# Substitutions in a nanobody against a Pseudomonas short-chain dehydrogenase

A methionine projects from a helix of the target, a short-chain dehydrogenase from Pseudomonas, offering a flexible, nonpolar side chain for a binder to pack around. The binder here is a nanobody of 118 residues. All structures and effects come from computational assessment of the interface, not from experiment.

Target sequence: MSSHISMTHNEHSIPVLLVSSEAPLDVLHSSAASRFLAVTQMMESLASLDISSAKGADVQQLAHAAAMLLRDGCDVMDVLGRQIRLRV

Starting nanobody: QVQLVESGGGLVQAGGSLRLSCAASGFTFPIIVMAWFRRAPGKEREFVAAIVDLGDITFYTDSVKGRFTISRDHAKNTVSLQMNSLRPEDTAVYYCATAGAGSRRPYWGQGTRVTVSA

Numbering is sequential along each chain and follows no antibody scheme. At the start, binder Ile32, Val52 and Leu54 surround target Met42. The third binding loop, CDR3, runs along the target from Gln41 to Leu49, and the framework meets the target loop from Asp50 to Lys55. Each candidate is made from the best design so far, called the reference, and compared with it.

## A35R/R104D

The first candidate, A35R/R104D, gives a predicted loss. In the reference, binder Ala35 and Arg104 only graze target Leu49 and Ser48, respectively. The candidate cannot be placed reliably on the target. A long, charged arginine may fit poorly beside the leucine, but the charge reversal could also be responsible.

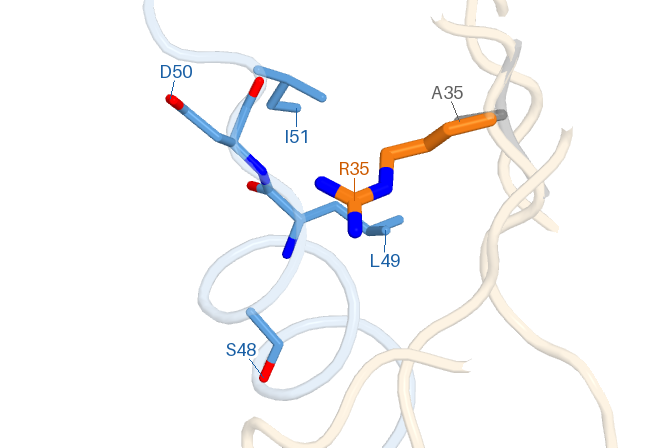
A35R laid onto the earlier pose, with the old side chain gray, the new one orange and target Ser48, Leu49, Asp50 and Ile51 blue. The close-ups each come from a single predicted structure, whose polar contacts are dashed; the text goes by what most predictions agree on, which may be fewer bonds.

## L54N

With L54N in CDR2, the prediction is essentially unchanged. Binder Leu54 lies against target Met42 and Leu69, whereas the polar asparagine keeps only Met42. New contacts elsewhere, including binder Val52 with target Leu46, may compensate. The reference keeps its leucine.

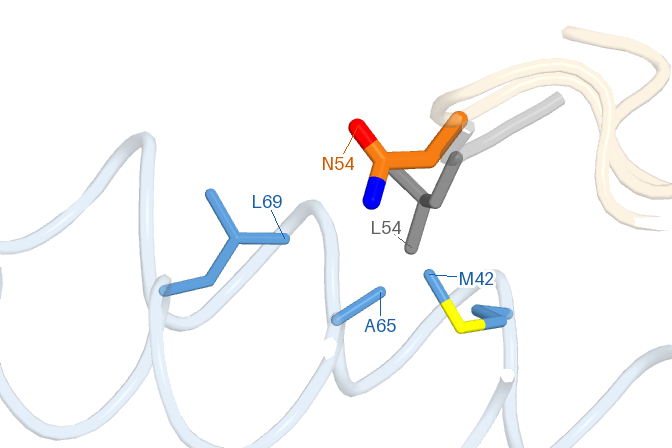
L54N beside target Met42, Ala65 and Leu69.

## I32T/A35V

The CDR1 pair I32T/A35V brings neither a predicted gain nor a loss. Binder Thr32 retains the contact with target Met42 and adds a hydrogen bond to Ser45, while binder Val35 reaches target Leu49 and Ile51 more fully than alanine does. Additional contacts need not improve a design, and neither substitution is kept.

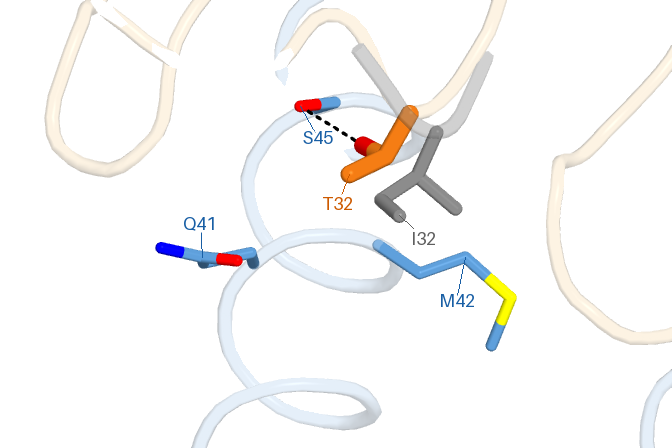
I32T with target Gln41, Met42 and Ser45.

## A97Y/G100L

A predicted loss follows from A97Y/G100L in CDR3. Binder Ala97 and Gly100 make only glancing contact with target Leu49 and Ser45, respectively, and the candidate has no dependable modelled position. Either larger side chain could crowd the interface or reshape the loop, so the cause remains open.

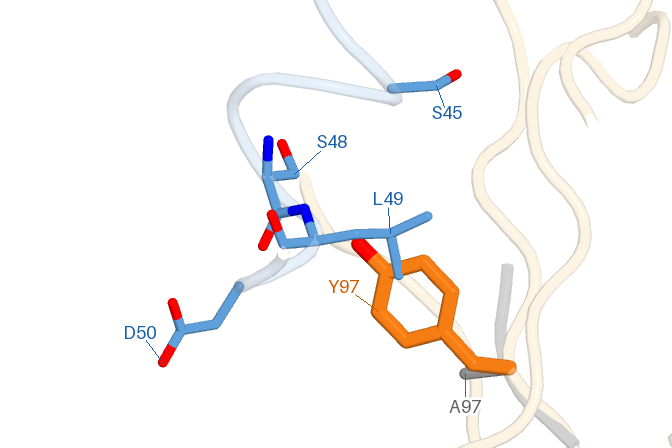
A97Y superimposed on the earlier pose, near target Ser45, Ser48, Leu49 and Asp50.

## G55F

G55F in CDR2 produces a predicted gain. Binder Gly55 has no persistent contact with the target, but the phenylalanine rests on target Ala65. Binder Val52 also picks up target Leu46, and binder Phe59 adds target Leu46 and Ile51.

An alanine leaves a low, nonpolar spot on a helix, and covering it with a ring plausibly extends the buried surface. Replacing glycine may also restrain the loop. This candidate becomes the reference.

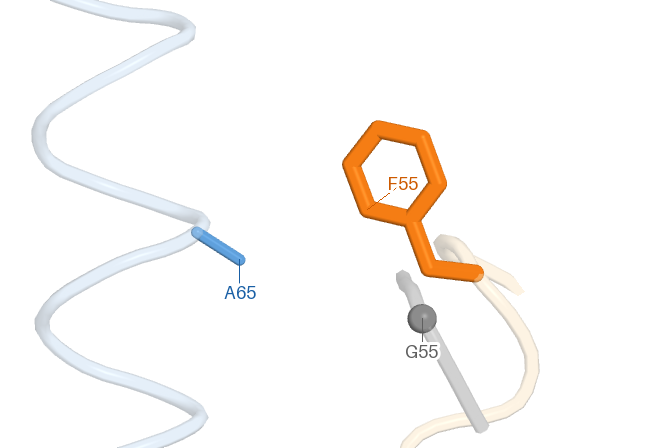
G55F next to target Ala65.

## S103N

The candidate carrying S103N comes out level with the reference. The backbone of binder Ser103 forms a hydrogen bond to target Ser48, which the asparagine merely brushes. That bond appears to contribute little, and the serine stays.

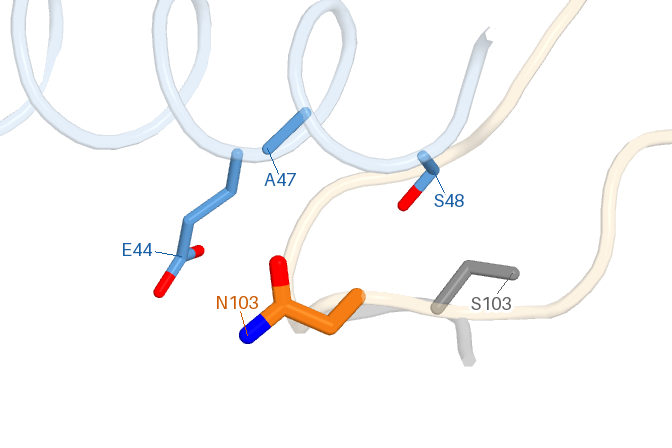
S103N near target Glu44, Ala47 and Ser48.

## I57M/F59T

Combining I57M/F59T in CDR2 causes a large predicted loss. Binder Ile57 ordinarily meets target Gln61 and Leu62, and binder Phe59 spreads across target Leu46, Ile51, Ala54, Asp58, Val59 and Leu62. No trustworthy arrangement emerges for the candidate. Threonine is probably too small and polar for this mostly hydrophobic patch, although the flexible methionine may share the blame.

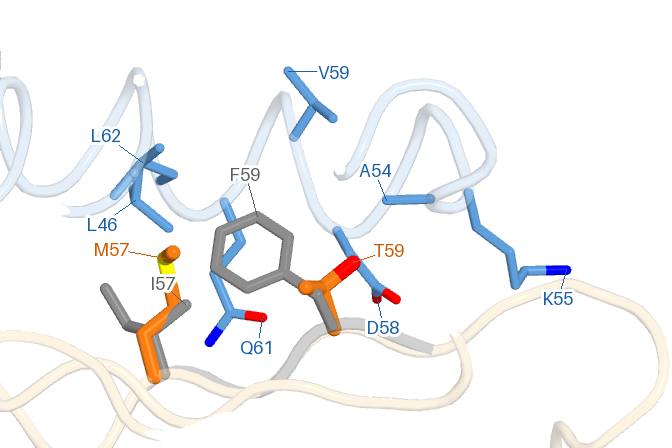
I57M/F59T overlaid on the earlier pose, with target residues including Leu46, Ala54, Asp58, Val59, Gln61 and Leu62.

## A99K/A101S

For A99K/A101S in CDR3, the predicted loss is large. Binder Ala99 sits against target Ser45 and Leu49, with its backbone hydrogen-bonded to that serine, and binder Ala101 touches target Gln41. The candidate's placement is too uncertain to show new contacts. So close a backbone approach may leave no room for lysine, though the pair does not isolate that effect.

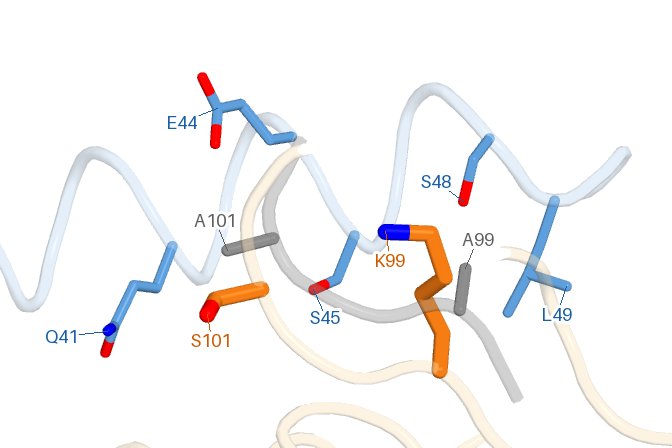
A99K/A101S with target Gln41, Glu44, Ser45, Ser48 and Leu49.

## I32N/A101P

The pair I32N/A101P yields a predicted gain. Binder Ile32 contacts target Gln41 and Met42, and the asparagine keeps only Met42. Binder Pro101 meets target Gln41 just as alanine does, while binder Leu54 gains target Ala65.

These modest shifts do not clearly explain the result. Proline may stiffen CDR3, or asparagine may suit a partly exposed position, but neither can be credited alone. Both join G55F in the reference.

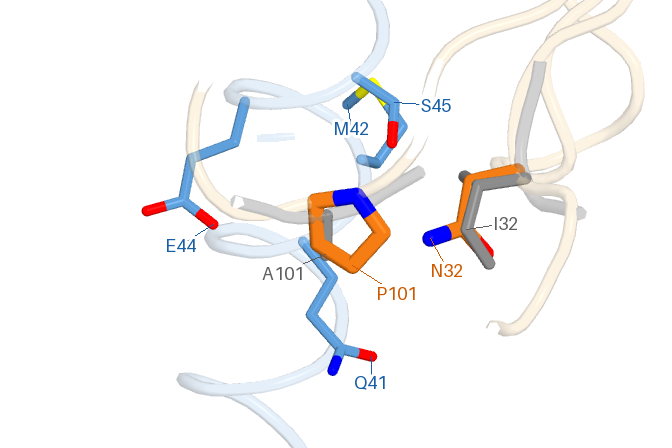
I32N/A101P beside target Gln41, Met42, Glu44 and Ser45.

## T58Y/F59Y

T58Y/F59Y leads to a large predicted loss. Binder position 58 only skims target Asp58 with either side chain. Binder Tyr59 keeps the phenylalanine's contacts with target Ala54 and Asp58 but gives up Ile51, Val59 and Leu62. Among other shifts, the backbone of binder Tyr60 loses its hydrogen bond to target Asp58.

The cost of burying a hydroxyl among nonpolar side chains could explain this retreat, although an effect of T58Y cannot be excluded.

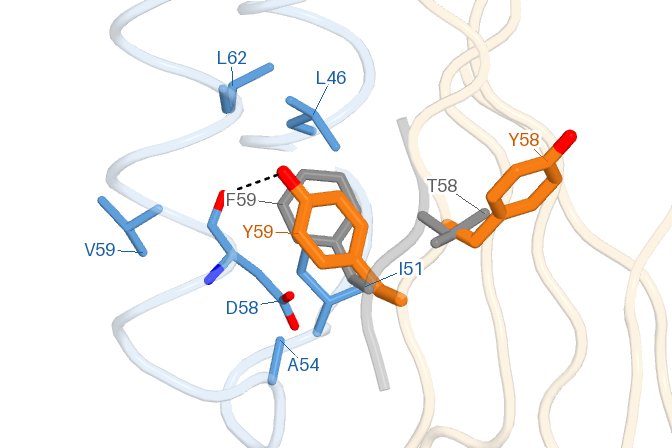
T58Y/F59Y with target Leu46, Ile51, Ala54, Asp58, Val59 and Leu62.

## F59L

A predicted gain comes with F59L. The leucine retains target Ala54, Asp58 and Val59 but no longer reaches Ile51 or Leu62. Meanwhile, binder Thr61 acquires a hydrogen bond to the backbone of target Ser53.

A smaller side chain that is still hydrophobic may let the neighboring framework settle against the target loop. That reading also fits the losses in the pairs containing threonine or tyrosine, each of which brings a hydroxyl here. F59L is carried forward.

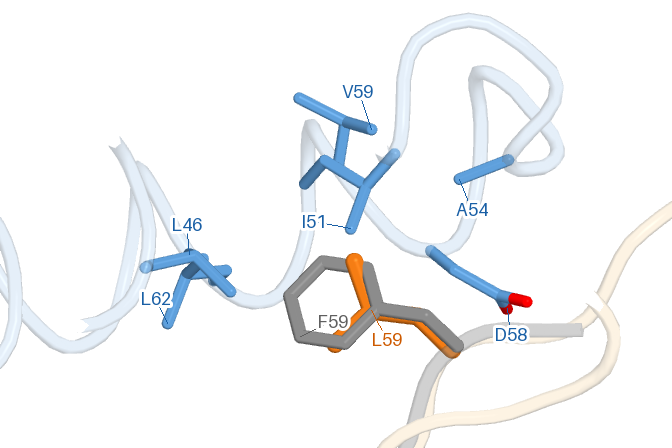
F59L among target Leu46, Ile51, Ala54, Asp58, Val59 and Leu62.

## V52W

The CDR2 substitution V52W gives a large predicted loss. Binder Val52 contacts only target Met42, whereas tryptophan also reaches Ser45, Leu46 and Leu62 and forms a hydrogen bond to the serine. However, binder Val33 loses target Leu46, and binder Leu54 loses target Ala65 and Ala66. The bulky ring seems to win its contacts by displacing its neighbors, and the valine stays.

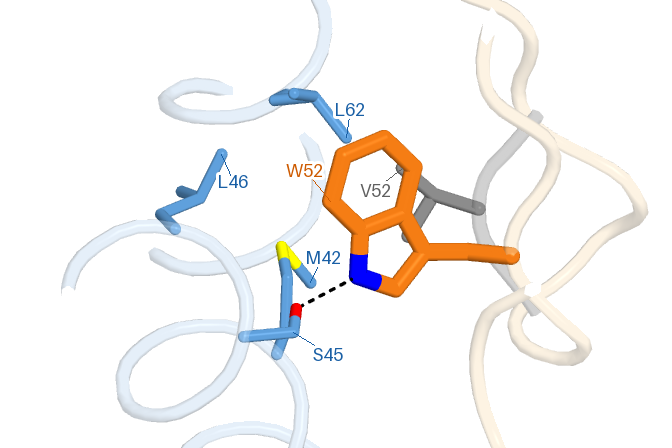
V52W with target Met42, Ser45, Leu46 and Leu62.

## I31S

I31S in CDR1 makes no appreciable difference to the prediction. Neither isoleucine nor serine holds a lasting contact with the target, which probably explains why the change in polarity matters so little. The substitution is not adopted.

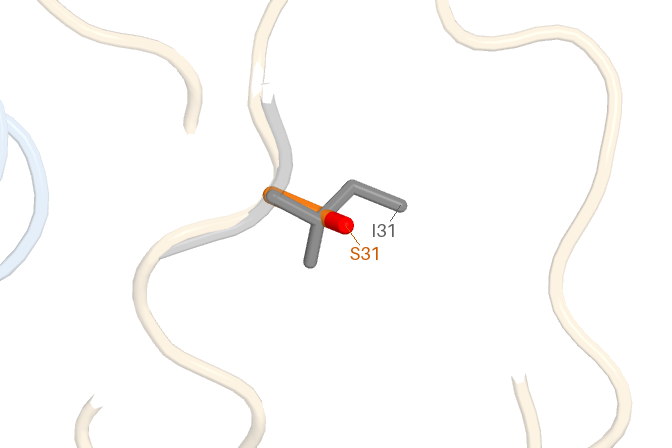
I31S, with no target residue close enough to be drawn.

## P101S

After P101S, the prediction stays about where it was. Serine, like proline, lies against target Gln41, and binder Asn32 now touches that residue too. Proline's rigidity therefore seems unnecessary in this setting, which cautions against attributing the I32N/A101P gain to it. The reference retains proline.

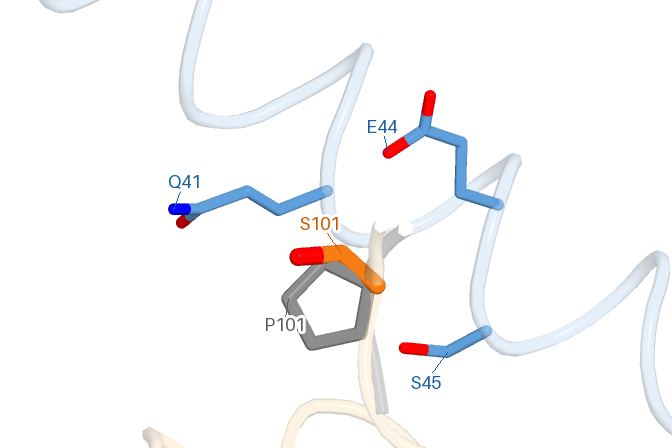
P101S near target Gln41, Glu44 and Ser45.

## L54M/A97W

The candidate with L54M/A97W shows a large predicted loss. Binder Met54 preserves the leucine's contacts with target Met42, Ala65 and Ala66 and adds Leu69. Binder Trp97 presses on target Ser48 and Leu49, where alanine only grazes the latter. Around it, binder Val33, Phe37 and Ala99 lose their packing with target Leu49, Asp50 and Ser45, respectively.

Both candidates with a large aromatic residue at binder position 97 fare badly, suggesting crowding, although neither tests that position alone.

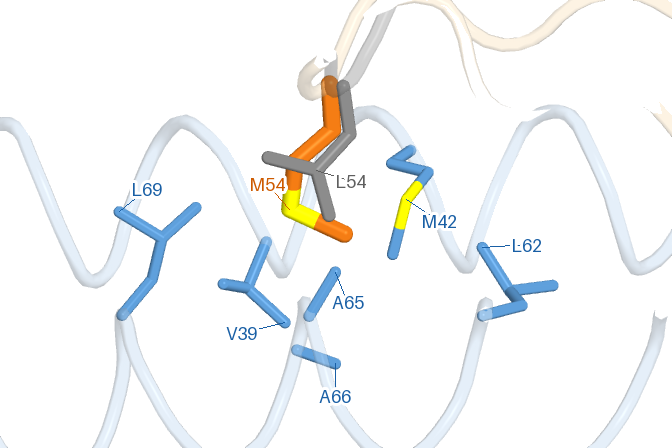
L54M with target Val39, Met42, Leu62, Ala65, Ala66 and Leu69.

## S103H

No clear predicted gain or loss results from S103H. Serine and histidine both sit at the margin of the interface, scarcely reaching target Glu44 and Ser48. As with asparagine earlier, the side chain seems to have little to do here, and the reference stands.

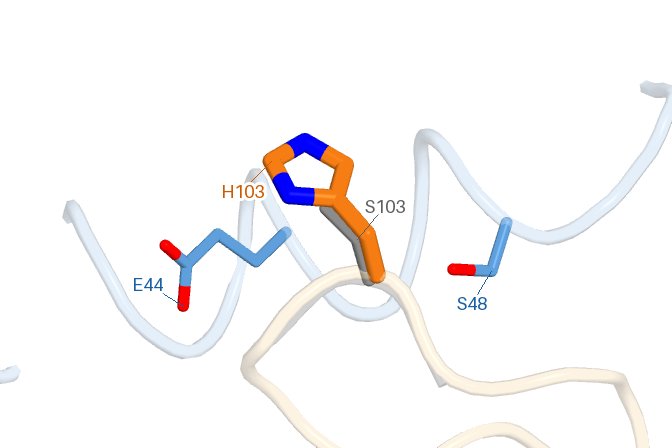
S103H beside target Glu44 and Ser48.

## G100D

G100D is predicted to be about neutral. Binder Gly100 lightly touches target Glu44 and Ser45, and aspartate brushes only Ser45. Binder Val33 loses target Leu49, and the backbone of binder Gly102 loses its hydrogen bond to target Glu44. The contacts do not explain why this costs so little. Glycine is kept, though it appears not to be essential.

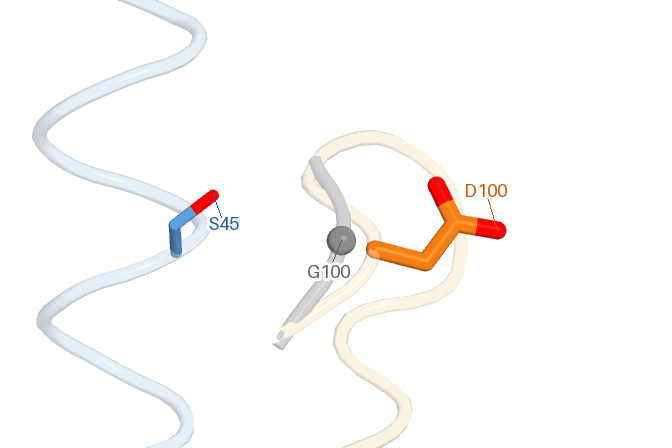
G100D next to target Ser45.

## G102Y

With G102Y, the candidate roughly matches the reference. The backbone hydrogen bond from binder Gly102 to target Glu44 gives way to faint contact with target Gln41 and Glu44. As G100D also suggests, this bond seems dispensable. The substitution is not kept.

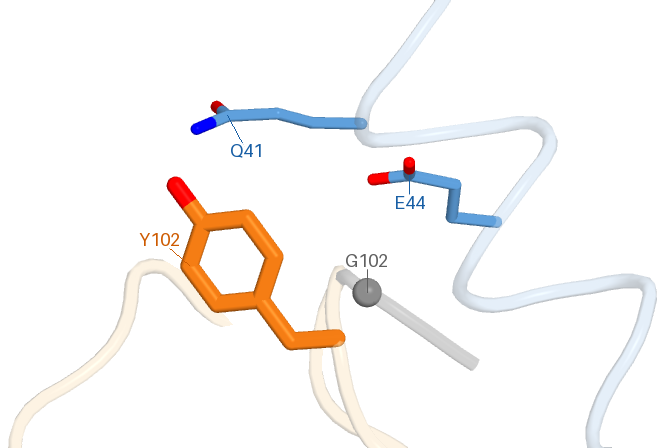
G102Y near target Gln41 and Glu44.

## The final design: I32N/G55F/F59L/A101P

The best design overall carries I32N/G55F/F59L/A101P. It represents a large predicted gain over the starting nanobody, and its interface is modelled with moderate confidence.

Final nanobody: QVQLVESGGGLVQAGGSLRLSCAASGFTFPINVMAWFRRAPGKEREFVAAIVDLFDITLYTDSVKGRFTISRDHAKNTVSLQMNSLRPEDTAVYYCATAGPGSRRPYWGQGTRVTVSA

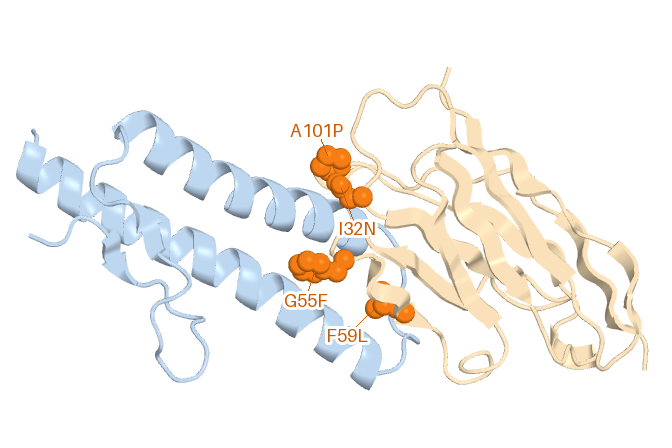
The whole final complex, with the target pale blue, the binder pale orange and the side chains that differ from the start shown as orange spheres.

## What this target wants from a binder

The predictions favor nonpolar side chains of well-matched size over the target's helices. Binder Val52 and Leu54, joined by the polar Asn32, surround target Met42. Binder Phe55 covers target Ala65, and binder Ile57 meets target Gln61 and Leu62. At binder position 59, facing target Ala54, Asp58 and Val59, leucine is preferred to phenylalanine. G55F and F59L are the best-supported choices, because each gives a predicted gain alone.

Along the target loop, the favored design places binder Val33, Phe37, Phe47 and Pro106 against the stretch from target Leu49 to Ala54. Polar contacts lie alongside: binder Tyr60 pairs backbones with target Lys55, binder Thr61 hydrogen-bonds to target Ser53, and binder Asp62 and Lys65 form salt bridges with target Lys55 and Asp58, respectively. No substitution tests these roles.

The predictions disfavor tryptophan at binder position 52. On the weaker evidence of paired substitutions, they also favor keeping alanine at binder positions 97 and 99 and avoiding threonine or tyrosine at 59. Binder positions 31 and 100 to 103 tolerate the single substitutions tried, without benefit. Added bulk appears useful where it covers open nonpolar surface, and costly where it displaces packing that is already in place.